# Refining a minibinder against an Akkermansia YlbF family regulator

Our target is a YlbF family regulator from Akkermansia: MNTPVLNDNLRAATEALCNLLAKEDKVVASKAKIGLFFQNPEATKLFEEVNAYGEELRNKHLAGMPPTEEEISKFDALRENVIKNDAARGFLEARQTIDELLNTINHYLGMSIDLGRAPTPEEIEEARQRAMSAQSSCSCGGQCDKENCDCDGKCDHDHKDGGCGCGNH

Our starting minibinder is: SLFALFNMVAAIPEVNMNPFDDPDGDDDDGLGDSVDEFVDRAEASLAGGSPAADARVKRLLKKMSPEKREAIYRRSVERAREVLAQ

Backbone model:
């Protein structure tokens, strides 16, 4: 017997959220920026150029050669060319906007599971401020999930079955 | 869909803007695909909006040759233009 992942009430609430998300001004504007990017040959070529140079740097990194300051400067100059092009910059803005919206919604969902109720906007902001302060170190503050480690593998999880943590305290 | 192509195209510069990331695991299902086959399969899997599909596509892109990633970028842009022309 297959039970749906979402019951009827949760499914209905999810559908309502998705409909609001699709109509959100930031989402509509982001979709317009995405379309303008794909239809702009100069913008797509600028991305192709910065990608090609990034590939050169990646190849050197994989061969064990750190980038020089001149190479970093050239990469930064190519990225600046992307930012100067309105359509290419709009693509990056659309990516950031959509990511921020989805990450915020996911944060509400995760906190709701933890709290047993929806968090208040104040609770979300407090949690966001604590997370931003913790980003400045790879200590993980005792909140490190190997599958979702925000340290991007910087946190060594070689301790035995102690749960999520950067080493055992 | 246009959003699926957007996510695929956005993943390529994310790989290149972090050129110092090491390749993830050994999931090579799809590494033998032609550029067109990969774009078709990736677009189809990304159309479902699955975070797992997004992560899988990014892992495969990290393992590909630079030439193949660049070809995938160009093909994805072409397809997005075709979608917009409809």
């Amino acid at each position: 017997m297959n039970t749906p992942v979402l019951n009827d009430n949760l499914r209905a609430a999810t559908e309502a959220l998705c409909n609001l998300l699709a109509k959100e001004d930031k989402v509509v504007a982001s979709k317009a920026k995405i379309g303008l990017f794909f239809q702009n040959p100069e913008a797509t070529k600028l991305f192709e150029e910065v990608n090609a140079y990034g590939e050169e740097l990646r190849n050197k990194h994989l061969a064990g050669m750190p980038p020089t300051e001149e190479e970093i400067s050239k990469f930064d100059a190519l990225r600046e060319n992307v930012i100067k092009n309105d359509a290419a910059r709009g693509f990056l803005e659309a990516r950031q906007t959509i990511d921020e919206l989805l990450n915020t919604i996911n944060h509400y969902l995760g906190m709701s599971i933890d709290l047993g109720r929806a968090p208040t906007p104040e609770e979300i902001e407090e949690a966001r401020q604590r997370a931003m302060s913790a980003q400045s170190s790879c200590s993980c503050g005792g909140q490190c999930d190997k599958e979702n480690c925000d340290c991007d593998g910087k946190c060594d999880h070689d301790h035995k079955d102690g749960g999520c943590g950067c080493g055992n305290h | 869909s246009l959003f699926a192509l957007f996510n695929m195209v956005a993943a390529i510069p994310e790989v290149n803007m972090n050129p110092f990331d090491d390749p993830d695991g050994d999931d090579d299902d799809g590494l033998g695909d032609s550029v067109d086959e990969f774009v078709d399969r990736a677009e189809a899997s990304l159309a479902g909006g699955s975070p797992a599909a997004d992560a899988r596509v990014k892992r495969l892109l990290k393992k590909m040759s630079p030439e193949k990633r660049e070809a995938i970028y160009r093909r994805s842009v072409e397809r997005a233009r075709e979608v917009l022309a409809q």

Every structure and outcome here is a computed prediction, plausible but untested by experiment.

## 1. Arg69→Ala

We begin in the binder's fourth helix with Arg69→Ala. The arginine forms a salt bridge with target Glu55, but also sits near the target's positively charged Arg58. Swap in alanine and we get a stronger predicted binder, which becomes our incumbent, the design to beat.

Ala69 only grazes Glu55, while binder Ile12, Pro19 and Asp22 gain contacts with target Asn51, Phe75 and His61, respectively. Relieving the repulsion may outweigh losing the bridge.

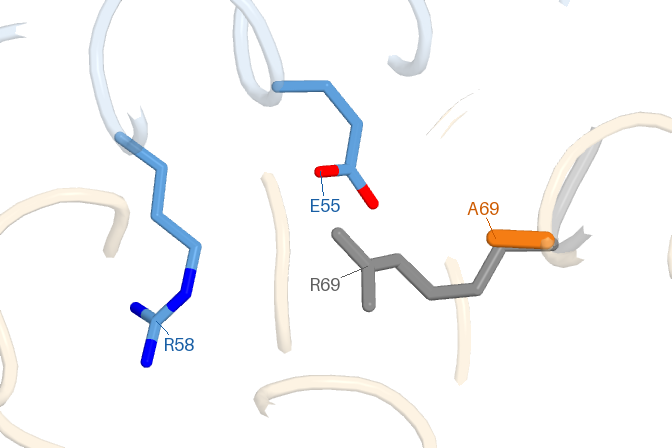
Arg69→Ala beside target Glu55 and Arg58, with the old side chain gray, the new one orange and target residues blue. Only one of the repeated predictions is pictured each time, with dashes for its possible hydrogen bonds; the text goes by what most predictions agree on, which may be fewer bonds.

## 2. Arg81→Leu

Further along that helix, Arg81→Leu replaces a residue that hydrogen-bonds to target Thr44 and the backbone of Phe38. Our calculations indicate that this strongly disfavors complex formation. No reliable binding arrangement emerges, probably because leucine's side chain can make neither bond.

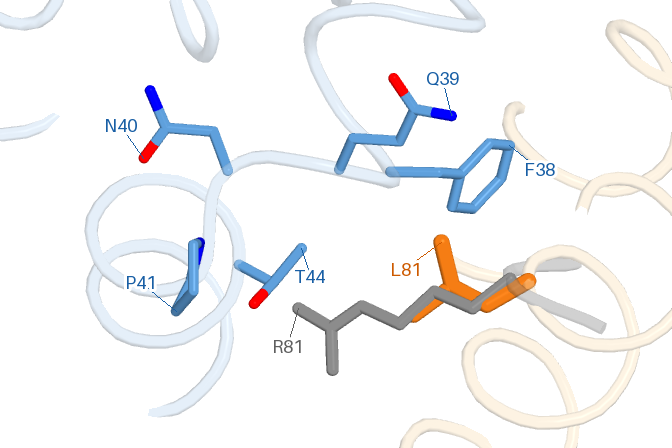
Arg81→Leu laid onto the earlier pose, near target Phe38 and Thr44.

## 3. Asn7→Leu

Now to the first helix and Asn7→Leu, where the asparagine hydrogen-bonds to target Arg95. The expected effect on affinity is detrimental. Leu7 finds no lasting partner and the binder sits differently, suggesting that a polar side chain suits this spot.

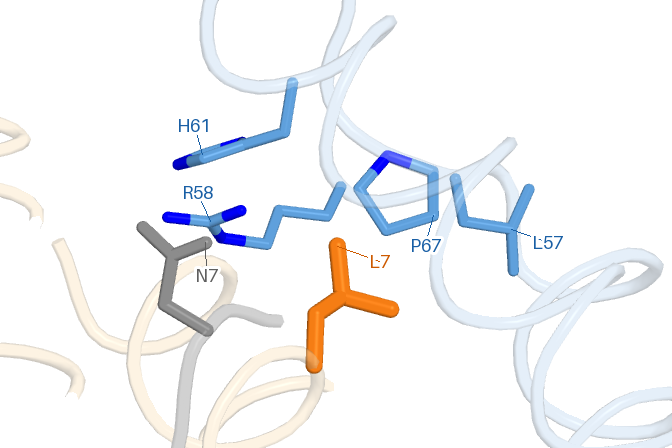
Asn7→Leu with the old binder laid onto the new pose, showing target Leu57, Arg58, His61 and Pro67.

## 4. Met17→Ile

Met17→Ile changes a first-helix residue that only brushes target Phe47, Phe75 and Arg79. Make this replacement and predicted binding ends up far weaker. The complex becomes uncertain; perhaps isoleucine, branched close to the backbone, cannot fit where flexible methionine does.

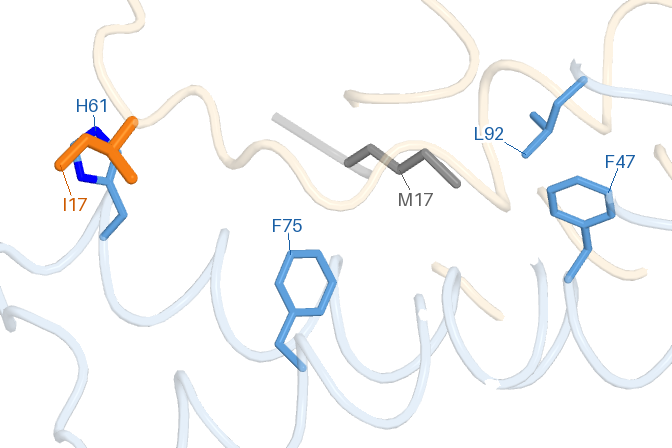
Met17→Ile laid onto the earlier pose, near target Phe47 and Phe75.

## 5. Ala10→Leu

Next comes Ala10→Leu, at a first-helix position resting against target Phe91 and Arg95. Our calculations weigh heavily against complex formation. We get no trustworthy placement of the binder, and the likely reason is too little room for leucine.

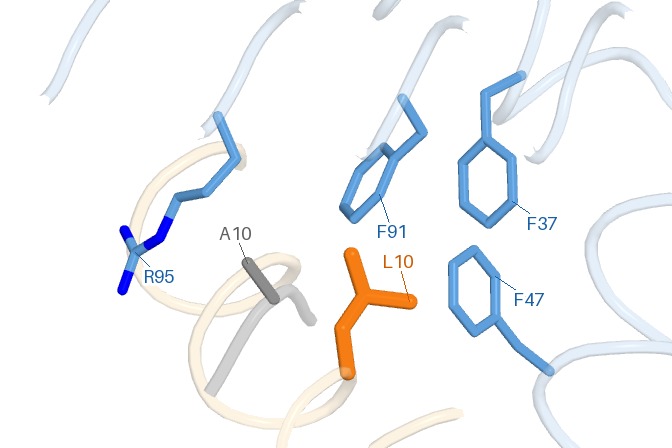
Ala10→Leu laid onto the earlier pose, near target Phe91 and Arg95.

## 6. Pro23→Tyr

Pro23→Tyr takes us into the loop after the first helix, where the proline skims target Leu62. The predicted effect on affinity is severely detrimental. No convincing pose remains. So faint a contact hardly explains that, though proline's rigidity may shape the loop.

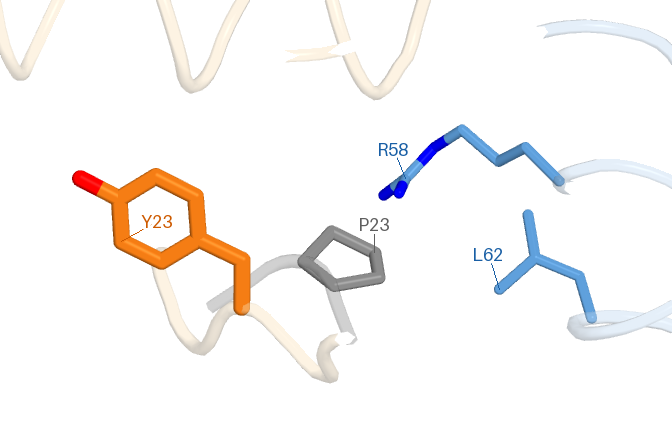
Pro23→Tyr laid onto the earlier pose, near target Arg58 and Leu62.

## 7. Pro19→Tyr

In the same loop, Pro19→Tyr replaces a ring nestled against target Leu57, Arg58 and Phe75. Swap in tyrosine and we expect a much weaker binder. Its position on the target is unresolved. Proline plausibly supplies both a compact fit and a bend that tyrosine cannot reproduce.

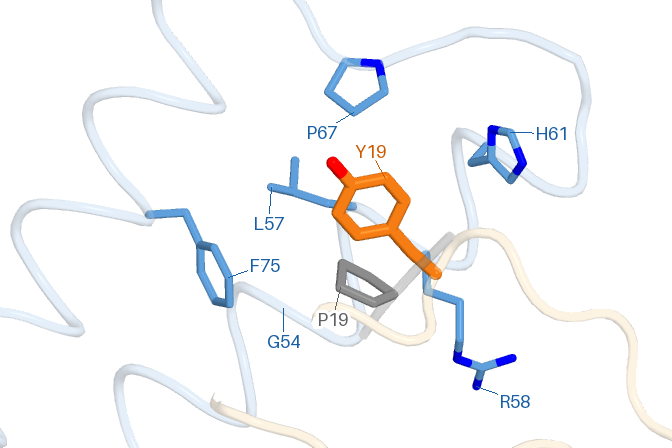
Pro19→Tyr among target Leu57, Arg58, His61 and Phe75.

## 8. Asp54→Tyr

Over in the third helix, Asp54→Tyr replaces a salt-bridge partner of target Arg95. Our calculations indicate that complex formation is strongly disfavored. There is no dependable pose to inspect, but the lost negative charge, the added bulk or both could be responsible.

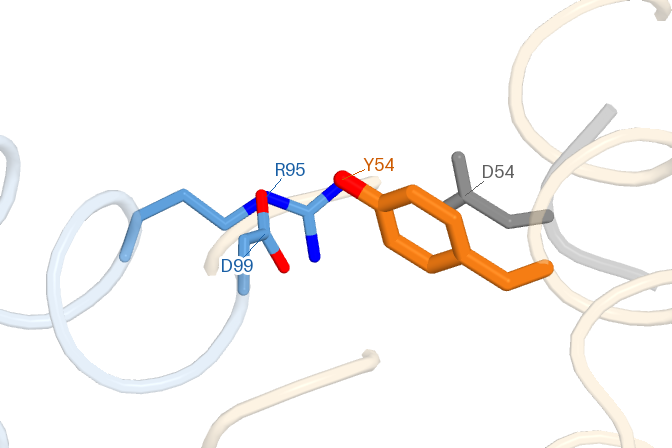
Asp54→Tyr laid onto the earlier pose, near target Arg95 and Asp99.

## 9. Met8→Leu

Back in the first helix, Met8→Leu changes a residue with no persistent target contact. The expected effect on affinity is beneficial, so Leu8 joins Ala69 in the incumbent.

Leucine makes no persistent contact either, so the interface does not explain the gain. It might stabilize the helix or the binder's own packing.

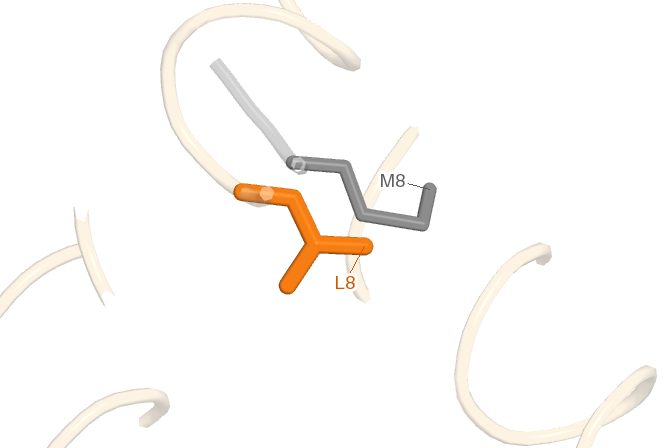
Met8→Leu, with no target residue close enough to draw.

## 10. Ala10→Ser

Ala10→Ser returns us to the alanine lying against target Phe91 and Arg95. Put serine here and the modelled binder ends up weaker.

Serine keeps both contacts, and the binder gains others with target Asn51 and Arg58. However, binder Glu14 and Asp54 both lose their salt bridges to Arg95, which may account for the decline.

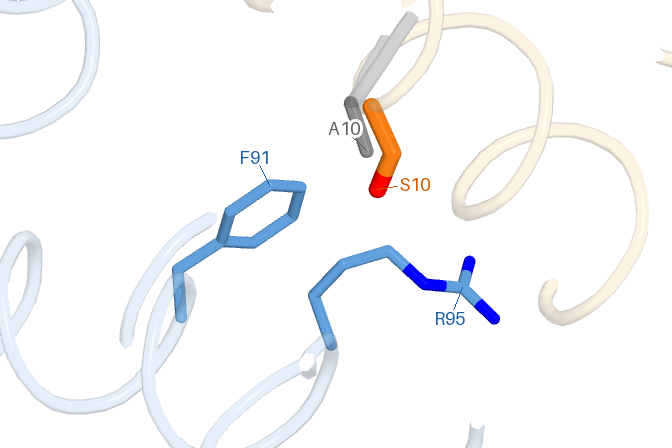
Ala10→Ser beside target Phe91 and Arg95.

## 11. Glu14→Tyr

Consider Glu14→Tyr. This first-helix glutamate pairs with target Arg95 but lies near the target's negatively charged Asp99. By our calculations, the replacement greatly disfavors the complex.

Tyr14 contacts a different patch, target Asn51, Gly54, Glu55, Arg58 and Phe75, while binder Asn16 and Pro19 lose some packing. Even new hydrogen bonds to Asn51 and Glu55 apparently cannot make up for the original arrangement.

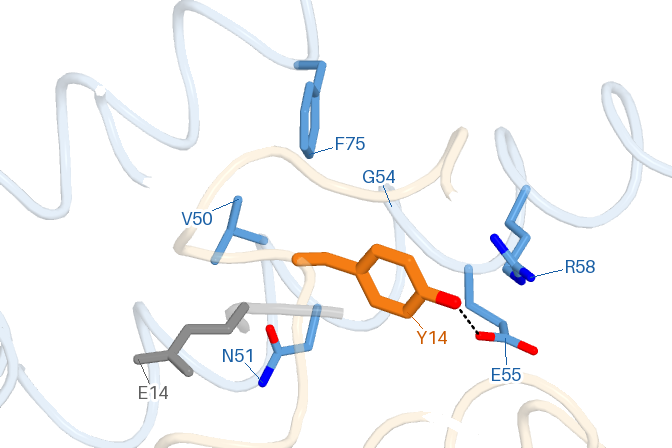
Glu14→Tyr with the old binder laid onto the new pose, showing target Asn51, Glu55, Arg58 and Phe75.

## 12. Glu14→Val

Glu14→Val puts a small hydrophobic residue in place of that same partner of target Arg95. The computed effect on affinity is sharply detrimental.

The binder shifts, bringing Val14 against target Val50, Asn51, Gly54 and Phe75. With both a large and a small uncharged replacement faring badly, we can infer that glutamate's charge matters.

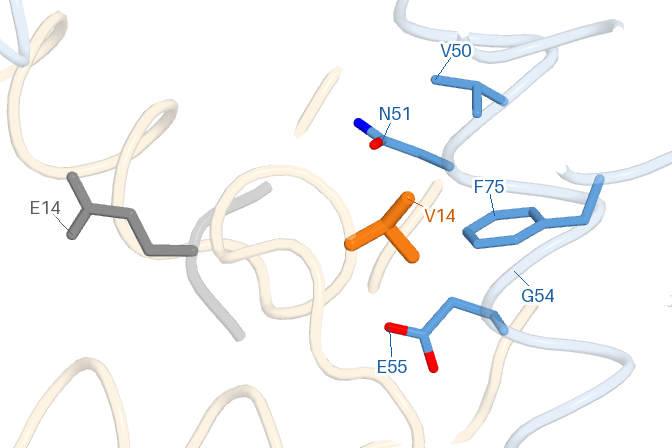
Glu14→Val with the old binder laid onto the new pose, showing target Val50, Asn51, Gly54 and Phe75.

## 13. Pro13→Phe

Next door, Pro13→Phe changes a first-helix proline touching target Phe47 and Asn51. Swap in phenylalanine and predicted binding ends up far stronger. This becomes the incumbent.

Phe13 keeps the Phe47 contact and reaches target Val50, Val82 and Leu92. Binder Val9 also settles against Phe47, and binder Met17 against target Phe75. The ring probably fills a hydrophobic pocket, and removing proline may also make the helix more regular.

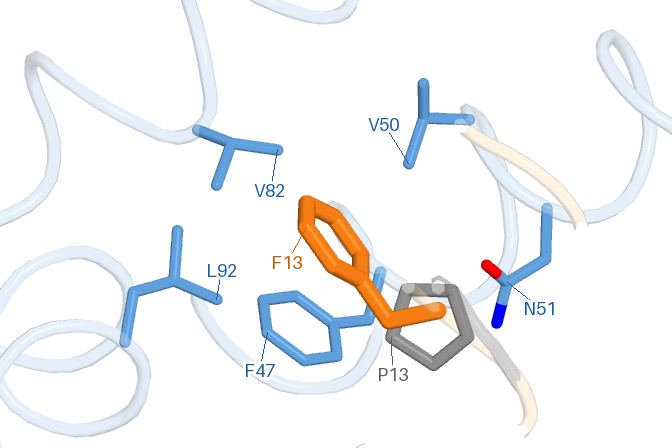
Pro13→Phe among target Phe47, Val50, Val82 and Leu92.

## 14. Ala10→Thr

With Phe13 in place, Ala10→Thr revisits the contact with target Phe91 and Arg95. Our calculations indicate a roughly neutral effect on complex formation, so the incumbent stays.

Of those two contacts, Thr10 keeps only Arg95. Binder Asn7 loses its hydrogen bond, while binder Glu14 escapes its unfavorable closeness to target Asp99, and these changes may offset each other. Threonine also carries a hydroxyl, so polarity alone is unlikely to explain serine's result, although the incumbent has since changed.

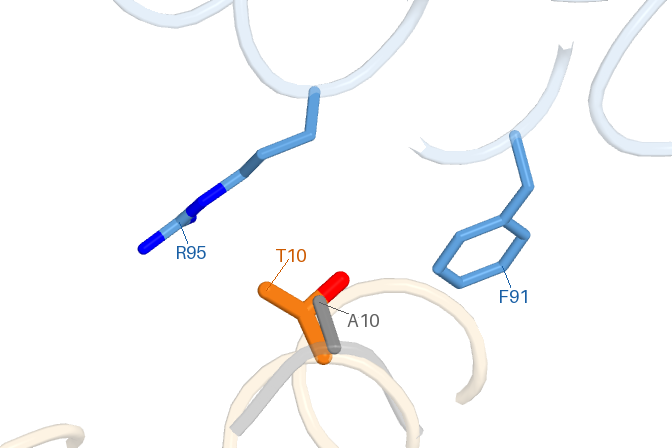
Ala10→Thr beside target Phe91 and Arg95.

## 15. Glu70→Arg

Glu70→Arg reverses a fourth-helix charge that has no regular partner on the target. We expect essentially no effect on affinity, and the incumbent stands.

Arg70 forms a salt bridge with target Glu55, but binder Asn16 loses its packing and hydrogen bond with that residue. One interaction seems simply to displace another.

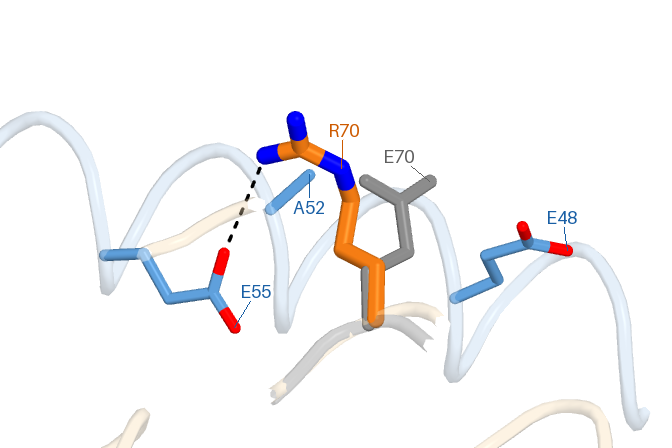
Glu70→Arg near target Glu48, Ala52 and Glu55.

## 16. Leu84→Gln

Leu84→Gln changes a fourth-helix residue leaning on target Gly35 and Gln39. Swap in glutamine and the design is predicted to bind much like the incumbent, which we keep.

Gln84 hydrogen-bonds to Gln39 and the backbone of Gly35. Those bonds may only repay the cost of taking polar groups away from water.

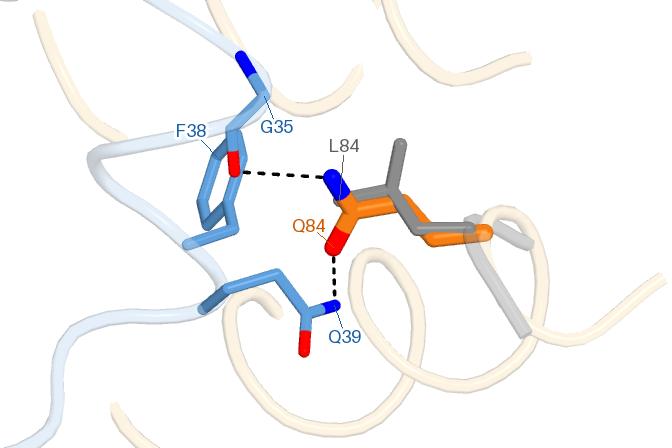
Leu84→Gln near target Gly35, Phe38 and Gln39.

## What this target wants

Our best design carries Met8→Leu, Pro13→Phe and Arg69→Ala, and is predicted to bind far better than the starting one. Here is its sequence: SLFALFNLVAAIFEVNMNPFDDPDGDDDDGLGDSVDEFVDRAEASLAGGSPAADARVKRLLKKMSPEKAEAIYRRSVERAREVLAQ

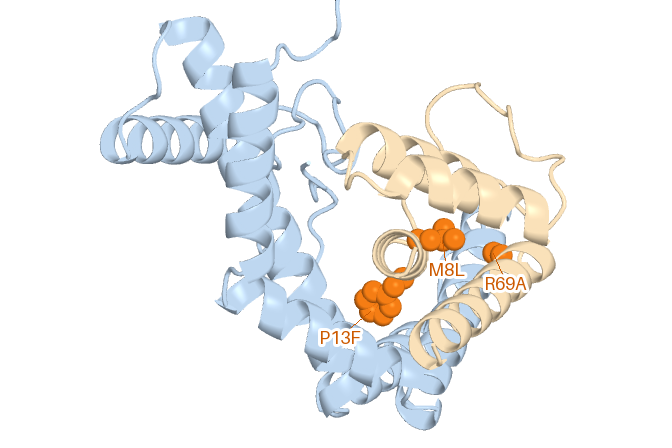
The whole final complex, with the target pale blue, the binder pale orange and side chains that differ from the start as orange spheres.

So what do we take away? The predictions favor a hydrophobic face on the binder's first helix. Its aromatic Phe13 sits among target Phe47, Val50, Val82 and Leu92, supported by binder Phe6, Val9 and a flexible Met17. Position 10 suits a small residue, with alanine retained and threonine tolerated. Leucine is preferred to methionine at position 8, for reasons the contacts leave open.

Around that face, the predictions favor acidic residues at binder positions 14 and 54, and asparagine at 7, all addressing target Arg95. They favor keeping the loop prolines at 19 and 23. In the fourth helix, they prefer a hydrogen-bonding arginine at 81, but alanine at 69, where arginine approaches the target's Arg58.

Finally, they argue against bulky residues at 10 and 19, and against trading the polar anchors for hydrophobic side chains. An extra salt bridge at 70 or hydrogen bonds at 84 bring no predicted gain; the largest comes from the replacement that reaches into the target's hydrophobic pocket.